# PilZ Domain-Containing Protein: Questions on a Minibinder Interface

Target, PilZ domain-containing protein: MGPCQYGTLKTISRGGMRFNDSFVSRELKFSLGIEKPSGRLYVSFPVSNSMVDYEEYYEIDQASFDLFHRDLDAAEAFVTECRRRERDDLLIVQPGTNRGTAI

Starting minibinder, the first parent: SLSFAEQYLLVLRTLIEFSERQGMDDTAYSIQMGFDLVANGDGNMSKDEFEREKNKLRRYFTSQGIDFDAIFQQ

Modelled complex:
């Protein structure tokens, strides 16, 4: 999906799926949501490798989840650290050998 | 008729299955992540986007010494 706008292919979804977005920032290109069935809260953003576009998901606690819904500057700061691969200990889905770069 | 997003998902599924049969588990894993993104999306993909994303996959498989078009002949 290199040429697609992030928001065109990203929707807020409800139930049935592993990752369920509760908030999408099309401008800042990140999402907040809840993983089912674990209940883990996450922030996610799109990345691209030599084959496909996909999402990286980072676990966050309830306090951060609530903060990021109301304070986009705080969310952007955290996402920036994730994009720099400074929070890999929080990754929900392991990146594999063809890890994508933030887009 | 299939939308371009649906056609792209079929391309990805075929490549995942091929990759698994060849023991290319890292490749299959990477492509599965892309499949999940599109499958959860709003289904909007233009013909131009479809062709570009398919060509990206063709270039990757060619770089690995694999005849991309032959994968779809079965």
């Amino acid at each position: 999906m290199g040429p697609c706008q992030y928001g065109t292919l990203k929707t807020i979804s409800r139930g049935g799926m592993r990752f369920n977005d509760s908030f999408v920032s099309r401008e800042l290109k990140f999402s907040l949501g809840i993983e089912k069935p674990s209940g883990r809260l996450y922030v996610s953003f799109p990345v691209s490798n030599s084959m496909v576009d996909y999402e990286e998901y980072y676990e966050i606690d309830q306090a951060s989840f609530d903060l990021f819904h109301r304070d986009l500057d705080a969310a952007e700061a955290f996402v920036t650290e994730c994009r720099r691969r400074e929070r890999d200990d929080l990754l929900i889905v392991q990146p594999g050998t063809n890890r994508g770069t933030a887009i | 008729s299939l939308s371009f997003a649906e056609q792209y998902l079929l391309v990805l599924r075929t490549l995942i299955e091929f990759s698994e049969r060849q023991g290319m588990d890292d490749t299959a894993y990477s492509i599965q992540m892309g499949f999940d993104l599109v499958a959860n999306g709003d289904g909007n993909m233009s013909k131009d986007e479809f062709e570009r994303e398919k060509n990206k996959l063709r270039r990757y498989f060619t770089s690995q010494g694999i005849d991309f078009d032959a994968i779809f002949q079965q």

Every structure and every verdict on binding below is computed; none was measured in a laboratory.

## D26E, S30I and Y60F

Would making D26E, S30I and Y60F together disrupt binding to the target?

Result: Yes, binding is predicted to be badly disrupted, and the parent stays. D26 and S30 lie on the binder's helix 2, Y60 on helix 3. In the parent, D26 hydrogen-bonds to the target's T97, while S30 and Y60 rest against its M51. The variant has no reliably predicted placement, so its new contacts can't be read. E26 keeps the negative charge but is longer, which may upset a close fit at T97. With three replacements at once, none can be singled out.

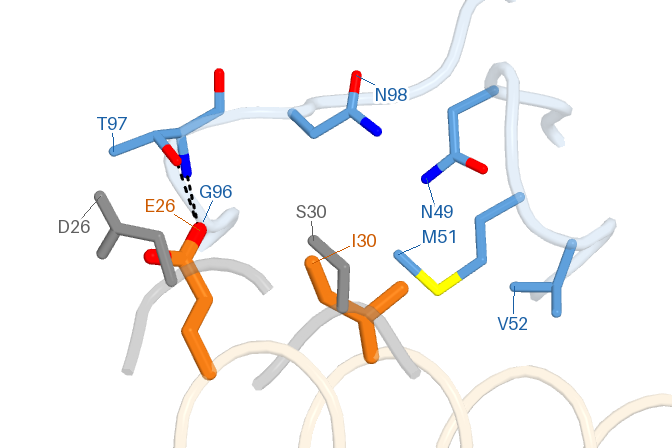
D26E and S30I near the target's M51, T97 and N98, with old side chains gray, new ones orange and target residues blue. Each close-up shows one of several predicted models, with close polar atoms joined by dashes; only those that persist from model to model count as bonds in the text.

## M33I

Does M33I strengthen how the binder holds onto the target?

Result: No, binding is predicted to get much weaker, so M33 stays. This helix 2 residue lies against the target's Y54. The model finds no trustworthy position for the isoleucine variant, so the fate of that contact is unknown. Both side chains are hydrophobic, but isoleucine is shorter and branched; shape, rather than greasiness, may be what matters here.

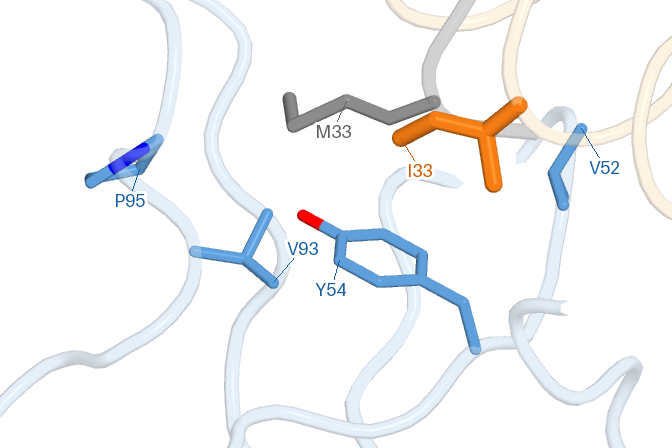
M33I, shown with the target's V52, Y54, V93 and P95.

## Y29K

If you tried Y29K in the binder, what outcome for binding would you anticipate?

Result: A decline, and a large one by prediction; the parent is kept. Y29, on helix 2, hydrogen-bonds through its side chain to the backbone of the target's Q94 and packs against G96. Lysine has no aromatic ring to lay against G96, which probably costs contact. The variant's own pose is too uncertain to show what K29 does instead.

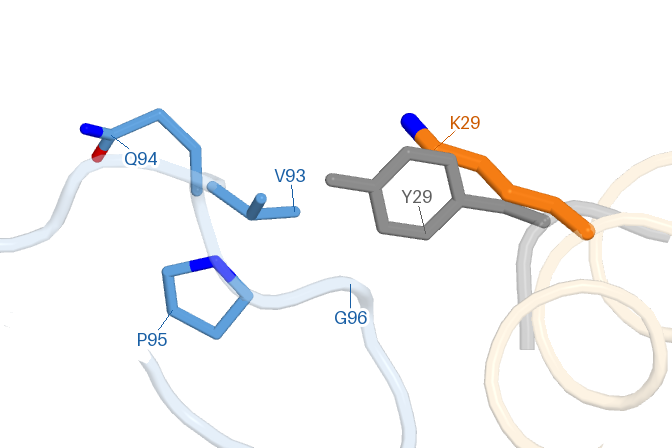
Y29K beside the target's V93, Q94, P95 and G96.

## K56W

Does K56W leave the binding affinity of the binder intact?

Result: No, predicted affinity drops sharply, and K56 remains. From helix 3, this lysine does several jobs: it forms a salt bridge with the target's D53, hydrogen-bonds to S48 and to the backbone of N49, and packs on S50 and M51. Tryptophan is bulky and uncharged, so it cannot replace the salt bridge, a likely part of the loss. No dependable pose emerges for W56.

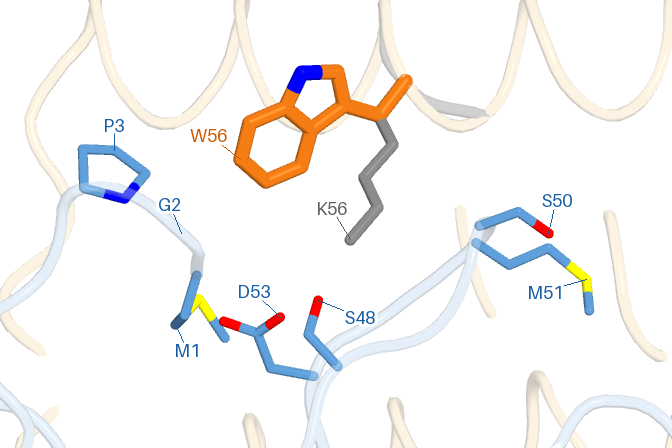
K56W, with the variant laid onto the earlier design's pose, near the target's S48, S50, M51 and D53.

## N44L

With respect to the target, does the N44L variant of the binder bind more tightly than the parent?

Result: No, predicted binding is essentially unchanged, and N44 is retained. N44 sits in a loop and has no lasting contact with the target. L44 only grazes the target's L9. The replacement adds hydrophobic surface, but probably too little of it meets the target to matter.

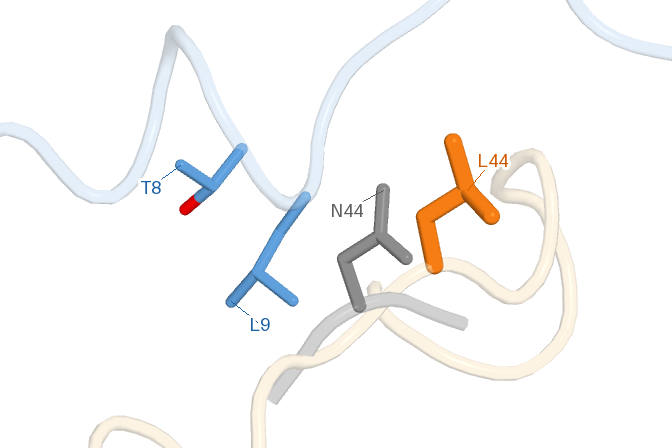
N44L near the target's T8 and L9.

## D26F, R52M and Y60I

Would you expect D26F, R52M and Y60I together to destabilise the binder–target complex?

Result: Yes, the complex is predicted to be strongly destabilised, and the parent is unchanged. D26 again starts with its hydrogen bond to the target's T97, and Y60 with its packing on M51; R52, on helix 3, has no steady target contact. Phenylalanine's side chain cannot hydrogen-bond to T97, a plausible source of harm. Still, the three replacements are not separated, and the variant's pose is not predicted with confidence.

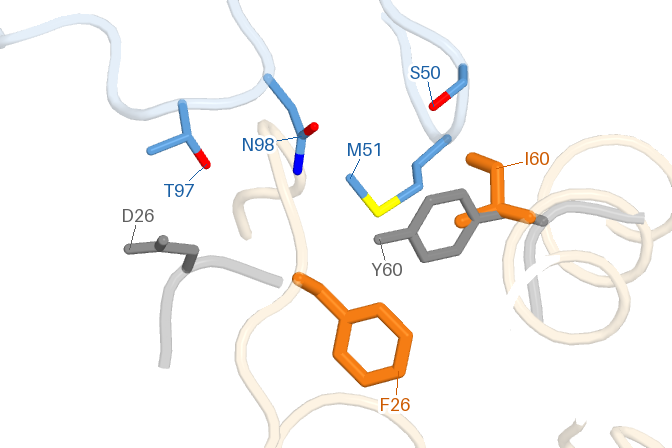
D26F and Y60I, with the variant laid onto the earlier design's pose, near the target's S50, M51, T97 and N98.

## M33Q

Would M33Q disrupt binding to the target?

Result: No, it is predicted to enhance binding, and Q33 is carried into the new parent. Q33 still packs on the target's Y54, as M33 did. The binder shifts in its pose, and L37 loses its contact with the target's D53. Glutamine is polar but, like methionine, long and unbranched. The listed contacts show a loss rather than a gain, so they don't explain the improvement.

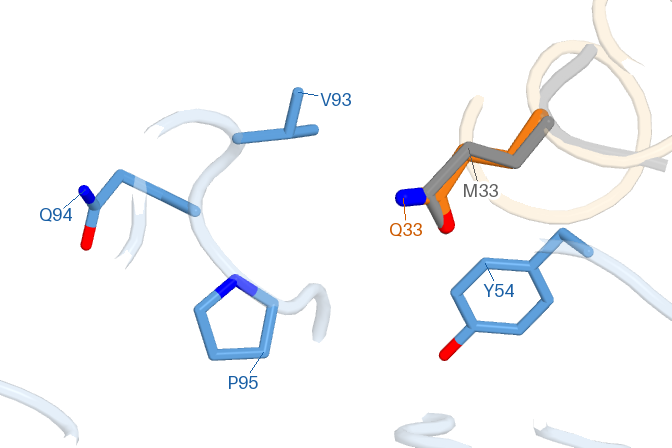
M33Q beside the target's Y54, V93, Q94 and P95.

## L37R

Does L37R strengthen how the binder holds onto the target?

Result: Yes, predicted binding is stronger, and R37 joins Q33 in the parent. L37, on helix 2, packs on the target's Y54; R37 covers both Y54 and E55. Arginine's positive charge probably suits the acidic E55. The pose also moves, bringing the binder's E6 against the target's L9 and F35 against S13, so the benefit may not all come from position 37 itself.

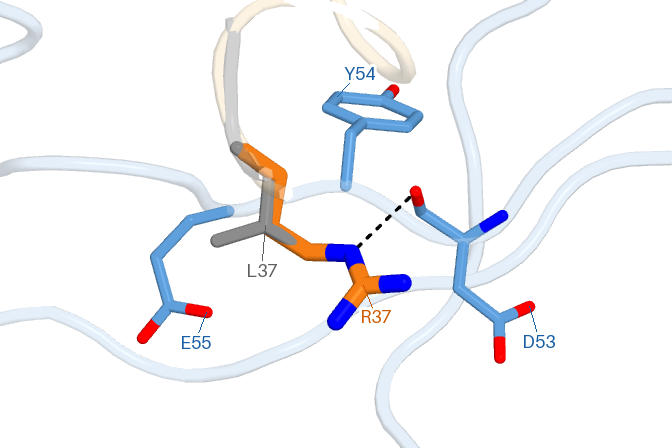
L37R, with the old binder laid onto the new pose, near the target's D53, Y54 and E55.

## Q33F

If you tried Q33F in the binder, what outcome for binding would you anticipate?

Result: A decline is predicted, plain but not drastic, so Q33 stays. F33 touches more at its own position, packing on the target's G96 as well as Y54. Yet the pose shifts: D26 loses its contacts with T97, and Y29 loses its hydrogen bond to the backbone of Q94. The binder's E53 picks up contacts with the target's D53, including a hydrogen bond to its backbone. Phenylalanine's bulk may gain local packing at its neighbours' expense.

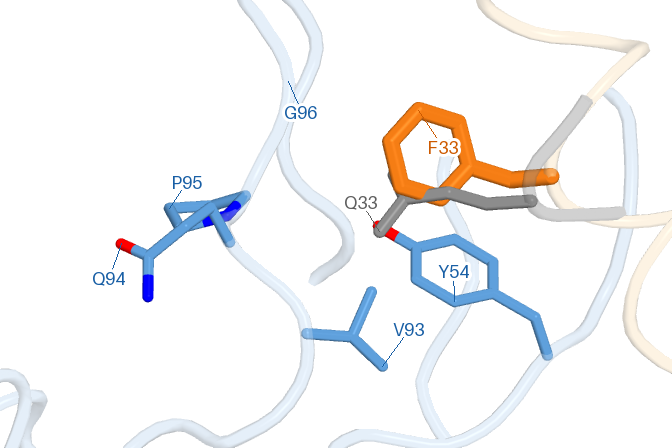
Q33F with the target's Y54, V93, Q94, P95 and G96.

## F35Y

Does F35Y leave the binding affinity of the binder intact?

Result: Yes, predicted affinity is about the same, and the parent keeps F35. On helix 2, F35 packs on the target's I12 and S13; Y35 packs on L9 instead, while the binder's E6 gives up its own contact with L9. Both residues are aromatic and similar in size, which may be why one set of contacts trades for another at little cost.

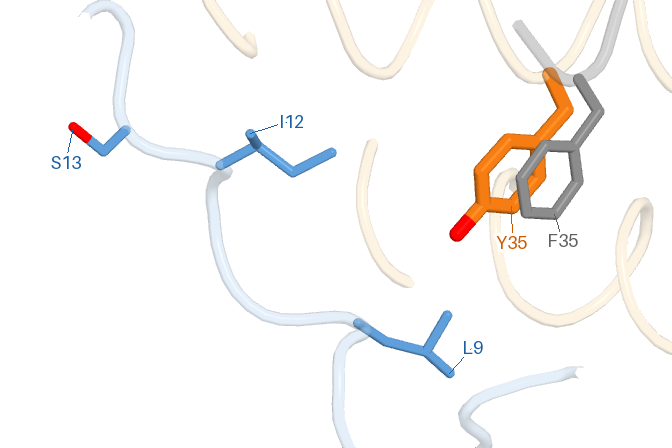
F35Y near the target's L9, I12 and S13.

## E6L, Y29H and F35W

With respect to the target, does the variant with E6L, Y29H and F35W bind more tightly than the parent?

Result: No; binding is predicted to be far weaker, and none of the three is kept. On helix 1, E6 packs on the target's L9 and hydrogen-bonds to its backbone; L6 keeps only the packing. Y29 loses its contacts with Q94 and G96 when it becomes H29, which touches nothing steadily. W35 moves from the target's I12 and S13 to its Y6. The pose shifts too, and D26 no longer packs on T97. Histidine's smaller ring may not fill tyrosine's place, but the trio doesn't isolate that effect.

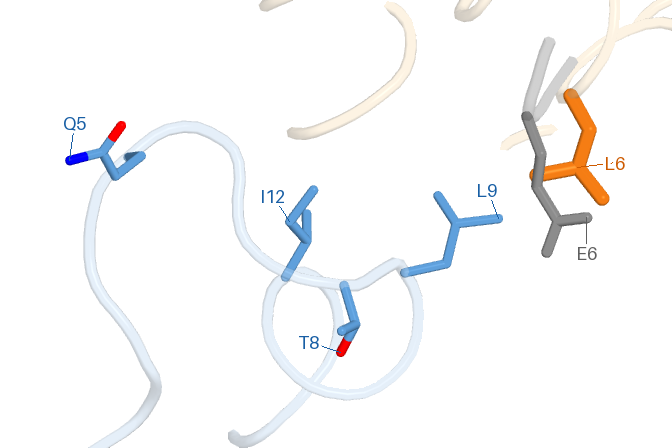
E6L near the target's Q5, T8, L9 and I12.

## A39K

Would you expect A39K to destabilise the binder–target complex?

Result: No, predicted stability stays about the same, and A39 remains in the parent. This helix 2 alanine only brushes the target's S13; K39 lightly touches R14 and M17. E6 and F35 lose their packing on L9 and S13. Lysine and the target's R14 are both positive, so the longer side chain probably finds little attraction there.

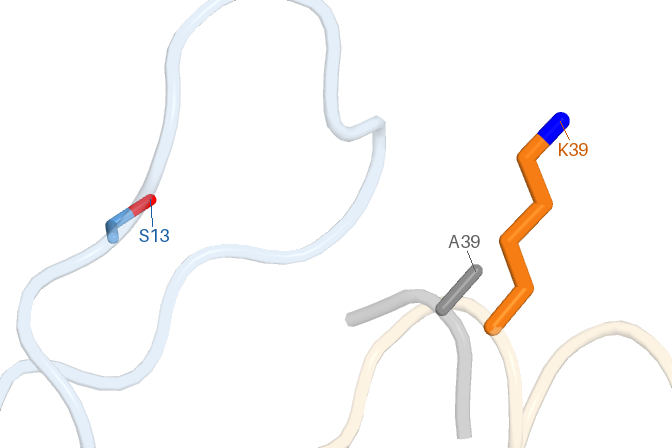
A39K near the target's S13.

## R37I, E53R and K56S

Would R37I, E53R and K56S together disrupt binding to the target?

Result: Yes, predicted binding is plainly worse, and the parent stands. I37 still packs on the target's Y54 and E55. On helix 3, E53 sits close to the target's D53, two negative charges together; R53 turns that into a salt bridge. S56, however, merely skims S50 and M51, losing K56's salt bridge with D53 and its hydrogen bonds to S48 and N49. Serine is too short and uncharged to replace lysine, a likely drawback, though the combination leaves the blame unproven.

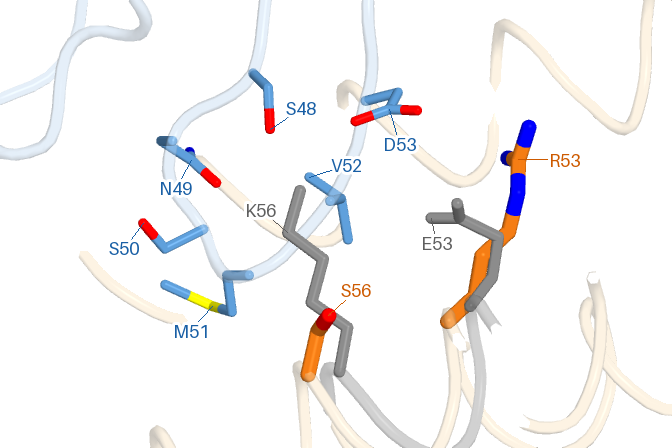
K56S and E53R near the target's S48, N49, S50, M51 and D53.

## R13K, E53K and F61Y

Does combining R13K, E53K and F61Y strengthen how the binder holds onto the target?

Result: Yes, binding is predicted to be stronger, and all three replacements enter the parent. K53 forms a salt bridge with the target's D53, where E53 had placed like charges together. That switch is a reasonable explanation, but not an isolated one. On helix 1, R13 barely met the target's I12, and K13 has no steady contact; on helix 3, neither F61 nor Y61 has any. Elsewhere, D26 gains a hydrogen bond from its own backbone to N98, while I31 loses its packing on M51.

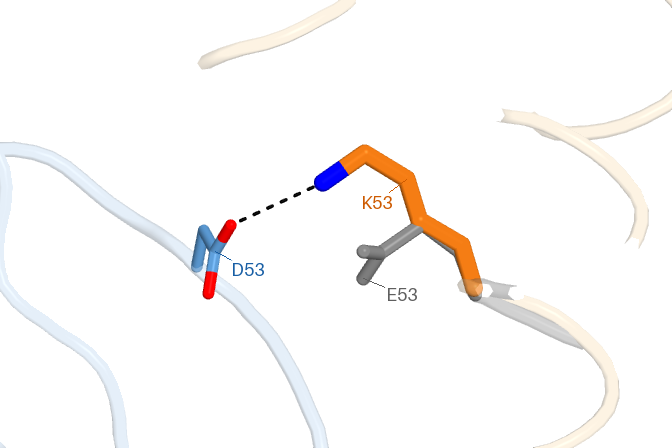
E53K beside the target's D53.

## R37Y

If you tried R37Y in the binder, what outcome for binding would you anticipate?

Result: Essentially no change is predicted, and R37 is retained. R37 packs on the target's Y54 and forms a salt bridge with E55. Y37 gives up that salt bridge but packs on D53, Y54 and E55. Tyrosine's broad aromatic side chain may compensate for the missing charge.

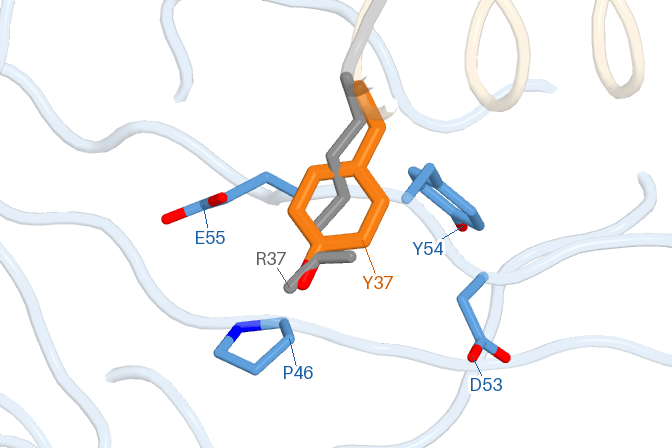
R37Y near the target's P46, D53, Y54 and E55.

## L12F

Does L12F leave the binding affinity of the binder intact?

Result: No, predicted affinity falls steeply, and L12 stays. On helix 1, L12 scarcely touches the target's V52, and F12 has no steady contact. The pose nevertheless shifts: K13 and I16 gain packing on the target's L9, while D26 loses its backbone hydrogen bond to N98 and R37 its packing on Y54. S30 exchanges a hydrogen bond to N98 for one to N49. Phenylalanine's extra bulk may disturb how the binder sits, an indirect effect.

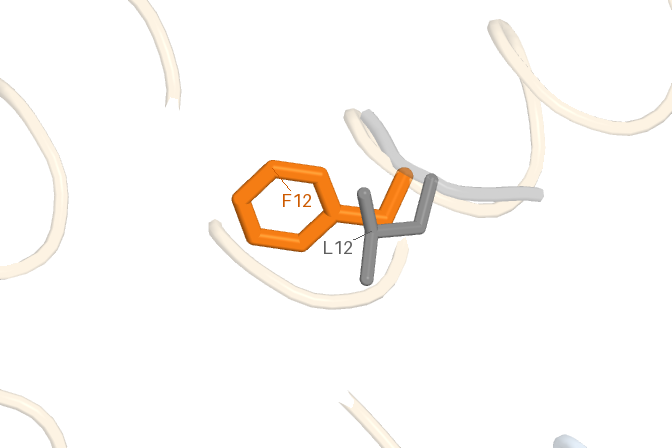
L12F, with the old binder laid onto the new pose and no target residue close enough to be drawn.

## S1N, L10R and S30I

With respect to the target, does the variant with S1N, L10R and S30I bind more tightly than the parent?

Result: No; binding is predicted to be far weaker, and the parent is kept. Positions 1, in a loop, and 10, on helix 1, have no steady target contact before or after. S30 packs on the target's M51 and hydrogen-bonds to N98; I30 packs on both but loses the hydrogen bond, which isoleucine's side chain cannot make. As the pose shifts, D26 also loses its hydrogen bonds to T97 and N98, while R37 gains packing on D53. The separate effects of the three replacements remain unknown.

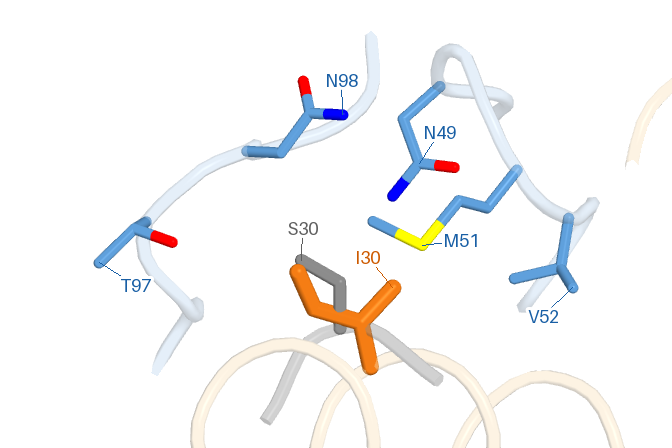
S30I near the target's N49, M51, V52, T97 and N98.

## The best design

The best design overall is the parent carrying M33Q, L37R, R13K, E53K and F61Y. It is predicted to bind far better than the starting design.

Final sequence: SLSFAEQYLLVLKTLIEFSERQGMDDTAYSIQQGFDRVANGDGNMSKDEFERKKNKLRRYYTSQGIDFDAIFQQ

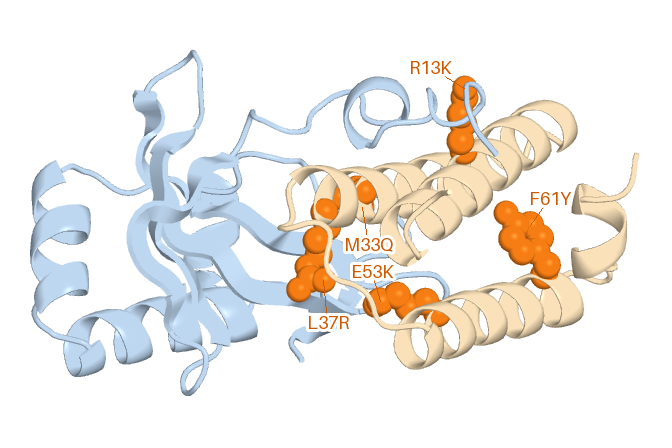
The whole final complex, with the target pale blue, the binder pale orange and side chains that differ from the start as orange spheres.

## What this target wants from a binder

The predictions favor a binder whose helices 2 and 3 carry most of the interface. Facing the target's acidic D53, a positive side chain looks best at 56: lysine also reaches S48 and N49, tryptophan fares far worse, and serine appears in a losing combination. Position 53 also seems to suit a positive charge, though lysine and arginine there were tried only alongside other changes, with opposite outcomes.

At 29, tyrosine serves the Q94 backbone and G96; lysine is strongly disfavored, and histidine fails in company. At 33, against Y54, long, unbranched glutamine is favored over methionine, isoleucine and phenylalanine. At 37, arginine improves on leucine, but tyrosine does about as well, so charge near E55 is useful rather than essential.

Keeping D26 near T97 and N98, S30 near M51 and N98, and Y60 on M51 is the cautious choice, since replacements there fail only in combinations. T27 and L57 also pack on M51 but are untested. Avoid added bulk at 12, even with little direct contact. Positions 35, 39 and 44 tolerate the single replacements tried, with no predicted gain. Above all, a new contact is worth little if it pulls the binder away from contacts it already has.